An antibody Fv against a MerR family transcriptional regulator: a walk through the substitutions

The target is a MerR family transcriptional regulator from Bacteria, and its sequence is: MSVIVKKLYYSISEVCEMTQLKQYVLRYWENEFDILQPSKNRSGNRIYTKEDIENILVIKRLLYDEKYTIEGAKKVLSEEESHATIQTETDTIQLFREIKSDIMSIIKDLK

The binder is an antibody Fv, and the working design at the outset is: VH: DVKLVESGGGLVKLGGSLKLSCAASGFFFGLHNMSWVRQTPEKRLELVATIFLVNNETYHPDTMKGRFTISRDNAKNTLYLQMSSLKSEDTALYYCARIKIGRTYVMNYWGQGTTLTVSS VL: DVVMTQTPLSLPVSLGDPASISCRSSQSLVNVYGDNALHWYLQKPGQSPKLLIYKASTRASGVPDKFSGSGSGTDFTLKISRVEAEDQGVYFCSQSITDNATFGGGTKLEIK

Predicted structure:
Amino acid sequence: MSVIVKKLYYSISEVCEMTQLKQYVLRYWENEFDILQPSKNRSGNRIYTKEDIENILVIKRLLYDEKYTIEGAKKVLSEEESHATIQTETDTIQLFREIKSDIMSIIKDLK
Amino acid sequence: DVKLVESGGGLVKLGGSLKLSCAASGFFFGLHNMSWVRQTPEKRLELVATIFLVNNETYHPDTMKGRFTISRDNAKNTLYLQMSSLKSEDTALYYCARIKIGRTYVMNYWGQGTTLTVSS
Amino acid sequence: DVVMTQTPLSLPVSLGDPASISCRSSQSLVNVYGDNALHWYLQKPGQSPKLLIYKASTRASGVPDKFSGSGSGTDFTLKISRVEAEDQGVYFCSQSITDNATFGGGTKLEIK
């Protein structure tokens, strides 16, 4: 029986090998993208989690595969962040308006 | 508009197999971690499986391992759950859930679900 | 596994009154970023769950400010400042500190 111990944290070197990116690219993206804010250890060195690597791969796919500009990628990430919530709010507001309208119509008919 | 539409549920005998599908639209499907979550007849919510962006790694709780397999087809914008060796406790409403892009796995959109009933 | 304990299980509330729901975890939910990996969902009757609050205190977009979340570590609270009929449903807390996300047992909020 073998026990597989998953790594909790990755160095910038390890992330660069995993993502096929250069360190200066990752440092530049950290300045540009809010979703990429890796922690630092007690020595001040960057540590990356699985979630950080996922976010790097998302950015890489938008910029390299989908050919977005940095500003375009930021907009897509902003829209994904709010997309489901905007839809939910719109549906909720629409339902309330319909209920209010029905109630006001009933009140008007009674008068 | 974000849509997650589950299908493939139904009535299945003990020990049987079934494959669920979740059709996604209105967002970049390939950029999201995705999960299956079920709601039991007692209304409890339970994670069934998650598929991650990193190397399409998967997670299944121990009670699901070996019986259930999550997979995805990014070209078809479809998430799958292959279920086998079904037990009566697998009777539930199965939701497809989209995980928000970011630093914390949170399910920011859920489909309407598809019902699995396992009969004796 | 991280056990999530919600109280109360049933919460009858008069229209316009405040409501408070408690969620406790069997271990700390603080991640390496200092964020609490604790989220609140509302399932209205006949609907699927919808995200209400994530990271303990951040409202999802479009969620009214009558909903507020607080707490850290193992103890968390969801507050509703003035309960209305559309707030009825089952409230679930959930943790994502591990890959095995788990949910509280739910709190059914209804107007009495």

Nothing here has been measured at the bench: every structure, contact and change in binding is a computed prediction. Heavy-chain residues carry the prefix H:, light-chain residues L:, and numbers run straight along each chain.

The first step makes three heavy-chain substitutions together: H:H32Y in CDR-H1, H:L53H in CDR-H2 and H:Y105F in CDR-H3. Honestly, the triple mutant looks like a step backward in the predictions, so the working design stays as it is. H:Tyr105 starts out lying against the target's Lys50, Glu51 and Glu54, with a hydrogen bond to Glu54. H:Phe105 has no steady contact at all. H:His53 does gain hydrogen bonds, one from its side chain to the backbone of Glu54 and one from its own backbone to Arg61, while H:Tyr32 adds only glancing contact with Val76 and Glu79. The losses at 105 may outweigh those gains, but the pose also shifts, and the three changes can't be separated.

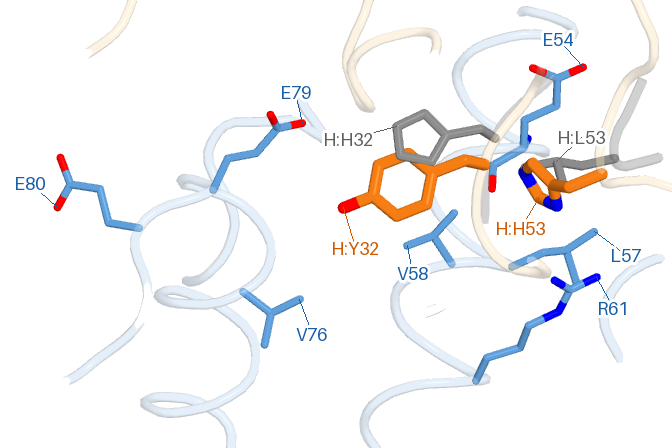
Close-up of H:L53H and H:H32Y near the target's Glu54, Val58, Arg61 and Val76, with the old side chains gray, the new ones orange and the target's residues blue. Each close-up shows one of several predicted models, with close polar atoms joined by dashes; some don't hold up in repeat predictions, and the text doesn't count them.

The next step returns to CDR-H3 with a single substitution, H:Y105R. Binding to the target is what we examine, and the predicted result is a gain over the working design, so H:Arg105 is carried forward. The tyrosine's hydrogen bond to Glu54 gives way to salt bridges with both Glu51 and Glu54. The new arginine does sit near Lys50, a like charge, but H:Glu57 now forms a salt bridge with that lysine. A positive side chain beside two acidic ones is a plausible reason for the gain.

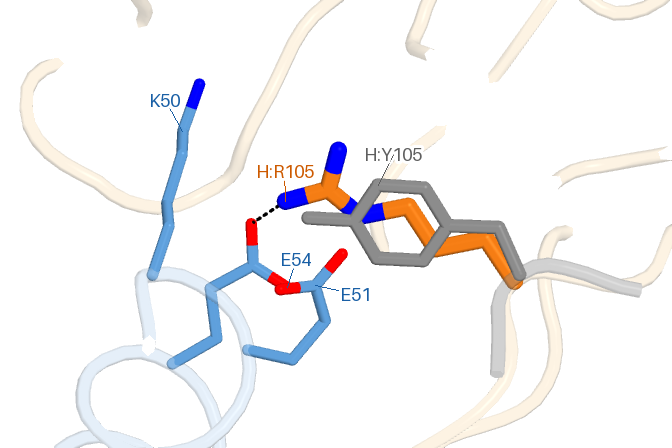
Close-up of H:Y105R with the target's Lys50, Glu51 and Glu54.

Now three substitutions spread over both chains: H:G30I in CDR-H1, H:G102N in CDR-H3 and L:V32R in CDR-L1. As a variant of the working design, this one is predicted to be a weaker binder of the target, and it is set aside. H:Ile30 gains packing and a backbone hydrogen bond at Arg61. Elsewhere, though, H:Gly102 gives up its backbone hydrogen bond to Asn55 when it becomes asparagine. L:Val32 leaves Tyr9 and its backbone bond to Ser39, and the arginine in its place rests on Thr49. The lost contacts on both chains may explain the result, but the pose moves too, and no single change can be blamed.

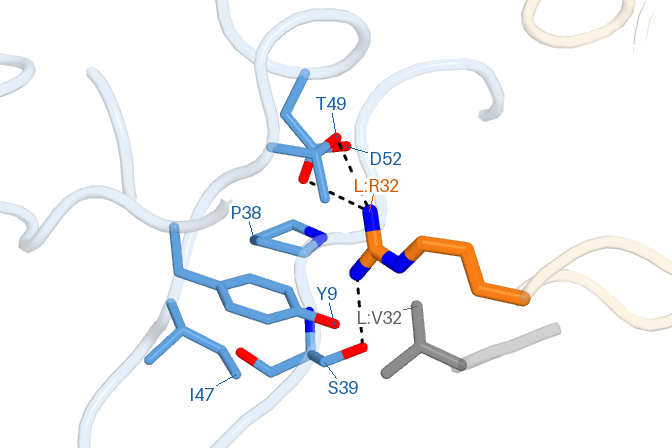
Close-up of L:V32R with the target's Tyr9, Ser39, Thr49 and Asp52.

Two heavy-chain substitutions come next: H:V54L in CDR-H2 and H:I101W in CDR-H3. Honestly, the double mutant looks like an improvement by prediction, and both changes join the working design. H:Val54 packs against Glu54 of the target; H:Leu54 reaches Lys50 and Ile53 instead. H:Ile101 covers Val58 and Leu77, and H:Trp101 keeps those two while adding Val76 and Glu80, plus a backbone hydrogen bond to Glu80. The larger hydrophobic surface is a likely contributor. Still, the two changes arrive together and the pose shifts, so the credit stays shared.

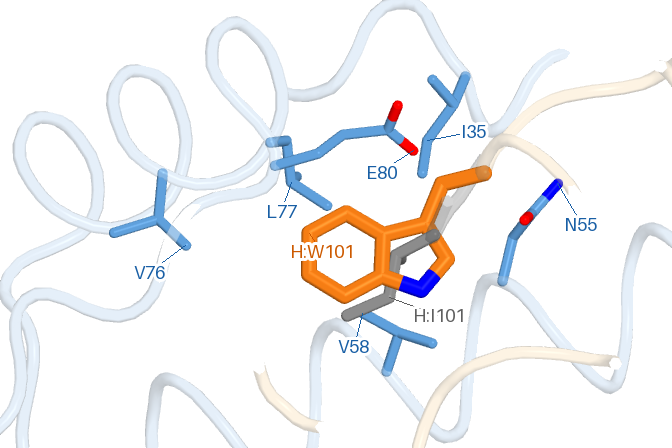
Close-up of H:I101W with the target's Val58, Val76, Leu77 and Glu80.

The following step combines H:G30D in CDR-H1, H:L53I in CDR-H2 and L:R59F in CDR-L2. Binding is again the question, and the prediction is a gain over the working design, so all three are kept. H:Gly30 has no steady contact beforehand, whereas H:Asp30 forms a salt bridge with Arg61, an obvious pairing of opposite charges. H:Ile53 still packs on Glu54 but lets go of Leu57. L:59 touches nothing steadily before or after. Meanwhile H:Arg98 and H:Trp101 shift their contacts from Glu80 to Glu79. The new salt bridge is the most visible candidate for the gain, though it is not tested alone.

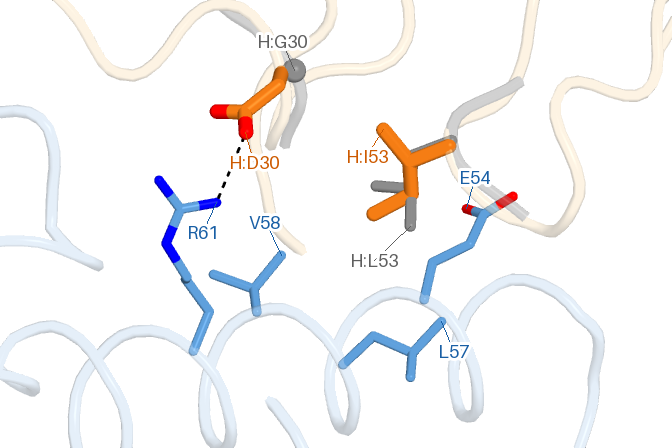
Close-up of H:L53I and H:G30D with the target's Glu54, Leu57, Val58 and Arg61.

Here is a single substitution at the tip of CDR-H3: H:W101P. As a variant of the working design, it is predicted to be a far weaker binder of the target, and the tryptophan stays. H:Trp101 packs on Val58, Val76, Leu77 and Glu79 and makes a backbone hydrogen bond to Glu79. H:Pro101 only grazes Asn55. With nothing else changed, the large loss traces to this position, probably because the small proline can't fill the space the broad aromatic ring covered.

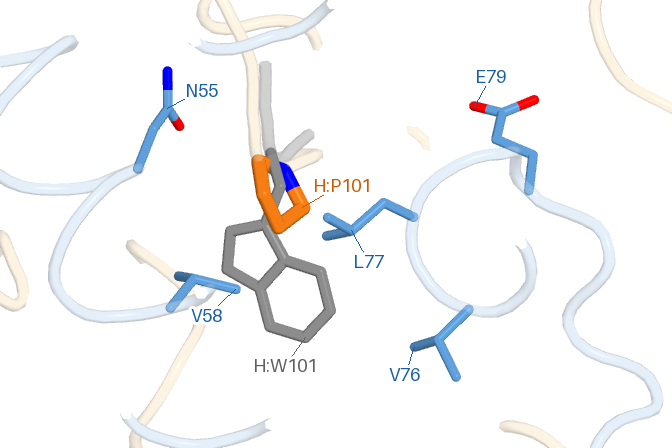
Close-up of H:W101P with the target's Asn55, Val58, Val76, Leu77 and Glu79.

Staying in CDR-H3, the next step pairs H:R98M with H:G102L. Honestly, the double mutant looks like a step backward in the predictions, and the working design is unchanged. H:Arg98 holds a salt bridge with Glu79, which an uncharged methionine can't make. H:Gly102 again loses its backbone hydrogen bond to Asn55, this time as leucine. H:Trp101 and H:Asn108 lose their contacts with Glu79 as well. Missing charge pairing fits the outcome, but the pose shifts and the two substitutions aren't separated.

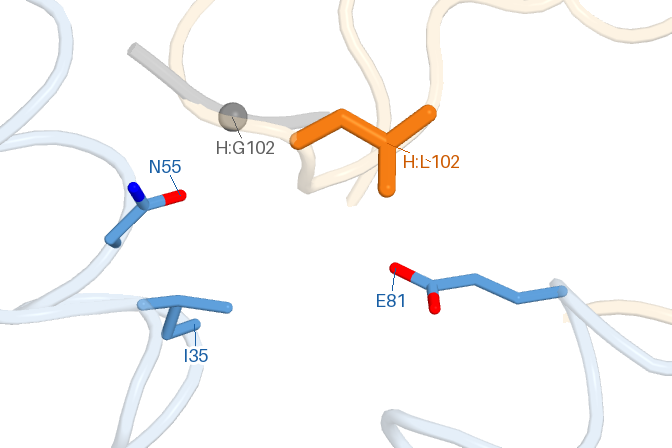
Close-up of H:G102L with the target's Ile35, Asn55 and Glu81.

Next come two aspartates: H:L31D in CDR-H1 and H:R103D in CDR-H3. Binding is examined once more, and the predicted result is a large loss relative to the working design, so neither is adopted. H:Asp31 keeps its packing on Val58 and Arg61 and even adds a salt bridge with Arg61. H:Arg103 is another matter: it packs on Ile35 and its side chain hydrogen bonds to the backbone of Gln37, and the aspartate gives up both, ending lightly against Glu51 and Asn55. An acidic side chain near Glu51 is a poor electrostatic match, which may contribute. The pair is still a pair, and the pose moves.

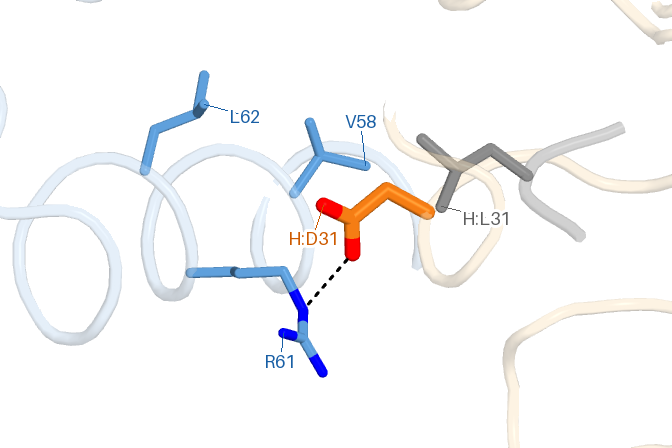
Close-up of H:L31D with the target's Val58, Arg61 and Leu62.

Over to the light chain, with L:S61T in CDR-L2. As a variant of the working design, it is predicted to be an equally effective binder of the target, and the serine is retained. L:Ser61 has slight contact with Glu80; L:Thr61 has slight contact with Glu79 and Glu80. One small polar residue replaces another at the margin of the interface, so little change is what we'd expect.

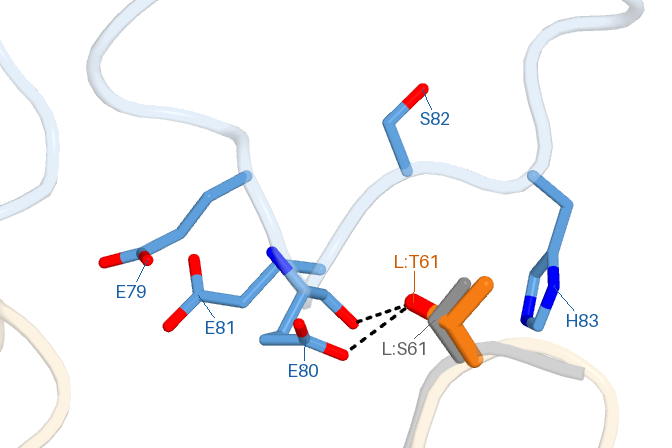
Close-up of L:S61T with the target's Glu79, Glu80, Glu81, Ser82 and His83, the old binder laid onto the new pose.

Back in CDR-H3, the substitution is H:N108G. Honestly, this mutant looks like a wash in the predictions, and the asparagine stays. H:Asn108 has a hydrogen bond to Glu79, and H:Gly108 has no steady contact. So a visible hydrogen bond disappears at no clear predicted cost. The contacts alone don't explain why, and it's a useful reminder that a bond on the list need not carry much weight.

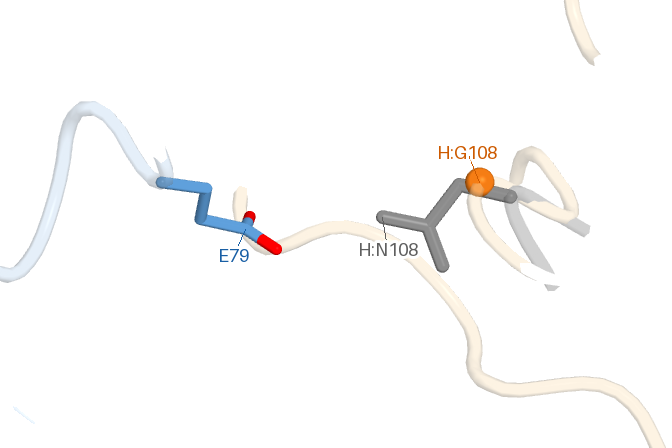
Close-up of H:N108G with the target's Glu79.

The next step touches two positions already changed: H:L54Q in CDR-H2 and H:R105P in CDR-H3. Binding to the target is predicted to show a loss relative to the working design, which stands. H:Leu54 packs on Met18, Lys50 and Ile53, while H:Gln54 merely brushes that area. H:Pro105 still packs on Glu51 but loses the salt bridges to Glu51 and Glu54. H:Glu57 also releases Lys50, though L:Asp99 picks up a salt bridge with it. Losing the arginine's charge is a reasonable part of the explanation, with the glutamine's share unresolved.

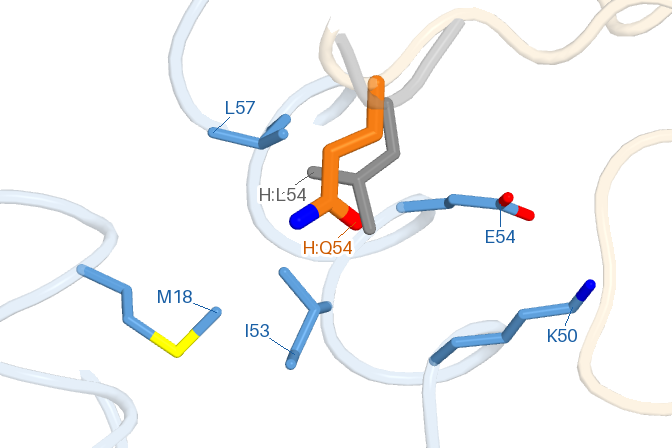
Close-up of H:L54Q with the target's Met18, Lys50, Ile53, Glu54 and Leu57, the old binder laid onto the new pose.

Three substitutions follow: H:D30G in CDR-H1, H:W101I in CDR-H3 and L:N31D in CDR-L1. As a variant of the working design, the combination is predicted to be a weaker binder of the target, and it goes no further. H:Gly30 swaps the salt bridge with Arg61 for a backbone hydrogen bond. H:Ile101 retains Val58 and Leu77 but not Val76 or Glu79. L:31 has no steady contact either way. A smaller hydrophobic side chain at H:101 probably matters, but the lost charge pair at H:30 may too, and the pose shifts.

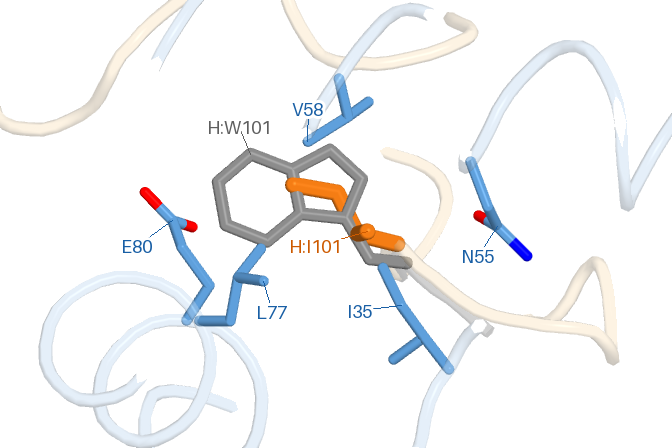
Close-up of H:W101I with the target's Ile35, Asn55, Val58, Leu77 and Glu80, the old binder laid onto the new pose.

Now H:F28P in CDR-H1 goes in alongside H:R98H in CDR-H3. Honestly, the double mutant looks like a step backward by prediction, and the working design holds. H:Phe28 packs on Leu62, Glu66 and Val76; H:Pro28 only grazes His83. H:His98 loses the salt bridge with Glu79 and lies lightly near Glu80. Either the missing aromatic surface or the missing charge pair could be responsible, and the shifted pose blurs things further.

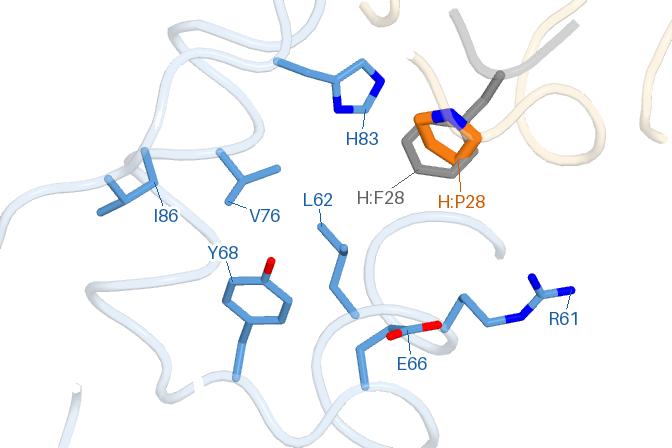
Close-up of H:F28P with the target's Leu62, Glu66, Val76 and His83.

CDR-H1 takes both changes in the next step, H:F28N and H:L31D. Binding is examined, and the predicted result is a loss relative to the working design, so both are dropped. H:Asn28 makes no steady contact where the phenylalanine packed. H:Asp31 stays against Val58 and pairs with Arg61 through a salt bridge. H:Arg98 and the backbone of H:Trp101 move from Glu79 to Glu80. A small polar residue can't replace the phenylalanine's greasy surface, which may be why the new salt bridge fails to rescue the pair.

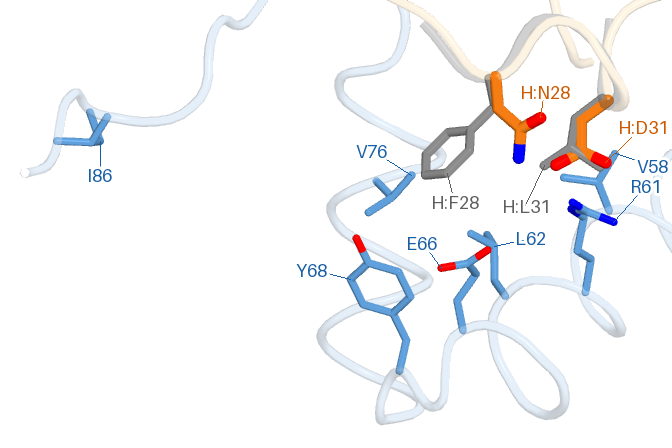
Close-up of H:F28N and H:L31D with the target's Val58, Arg61, Leu62, Glu66 and Val76.

The same phenylalanine is then changed by itself: H:F28V. As a variant of the working design, it is predicted to be a weaker binder of the target, so H:Phe28 stays. H:Val28 is still hydrophobic, yet it loses Leu62, Glu66 and Val76 and only skims Arg61. H:Arg98 and H:Trp101 again slide to Glu80. Because this substitution stands alone, the loss belongs to position 28, and the valine's smaller size, without an aromatic ring, is the likely reason.

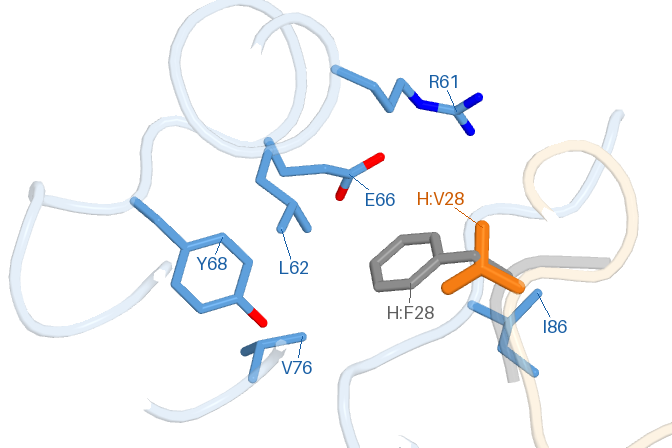
Close-up of H:F28V with the target's Arg61, Leu62, Glu66 and Val76.

So the best design overall is the one reached with H:G30D, H:L53I and L:R59F, built on H:Y105R, H:V54L and H:I101W. It is predicted to bind far better than the starting design, and its modelled interface is a confident one. Its sequence is: VH: DVKLVESGGGLVKLGGSLKLSCAASGFFFDLHNMSWVRQTPEKRLELVATIFILNNETYHPDTMKGRFTISRDNAKNTLYLQMSSLKSEDTALYYCARIKWGRTRVMNYWGQGTTLTVSS VL: DVVMTQTPLSLPVSLGDPASISCRSSQSLVNVYGDNALHWYLQKPGQSPKLLIYKASTFASGVPDKFSGSGSGTDFTLKISRVEAEDQGVYFCSQSITDNATFGGGTKLEIK

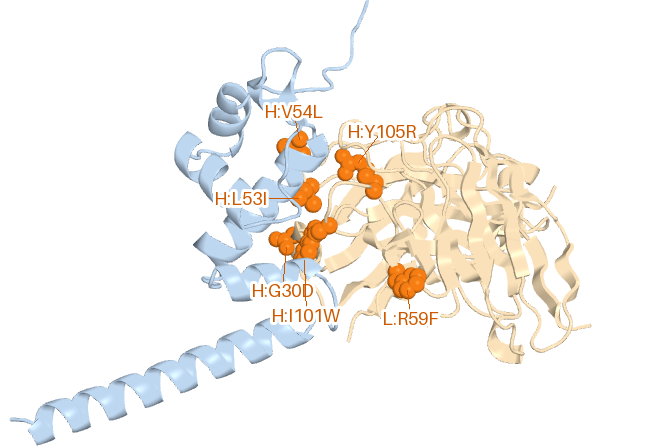
The whole final complex, with the target pale blue, the binder pale orange and the side chains that differ from the start shown as orange spheres.

What does this target want from a binder? The predictions favor a large aromatic side chain at H:101, over Val58, Val76 and Leu77; proline there is very costly on its own, and isoleucine appears only in a weaker combination. They favor phenylalanine at H:28, against Leu62, Glu66 and Val76, since even valine falls short. At H:105 they favor arginine, facing Glu51 and Glu54.

Other preferences are less certain because the substitutions came in groups. Aspartate at H:30 suits Arg61, and leucine at H:54 suits the patch around Met18, Lys50 and Ile53. Arginines at H:98 and H:103 look worth keeping, the first for its salt bridge with Glu79, the second for its contacts at Ile35 and Gln37. Glycine at H:102 keeps a backbone hydrogen bond to Asn55 that both replacements lose. Leucine at H:31 also seems the safer choice: aspartate gains a salt bridge there, but both combinations containing it are predicted to be weaker.

What to avoid, then, is shrinking the hydrophobic residues at H:28 and H:101, or giving up positive charge where the target is acidic. L:61 and H:108 appear tolerant of the one change tried at each. And a new contact is no guarantee: several weaker variants gain one while losing others.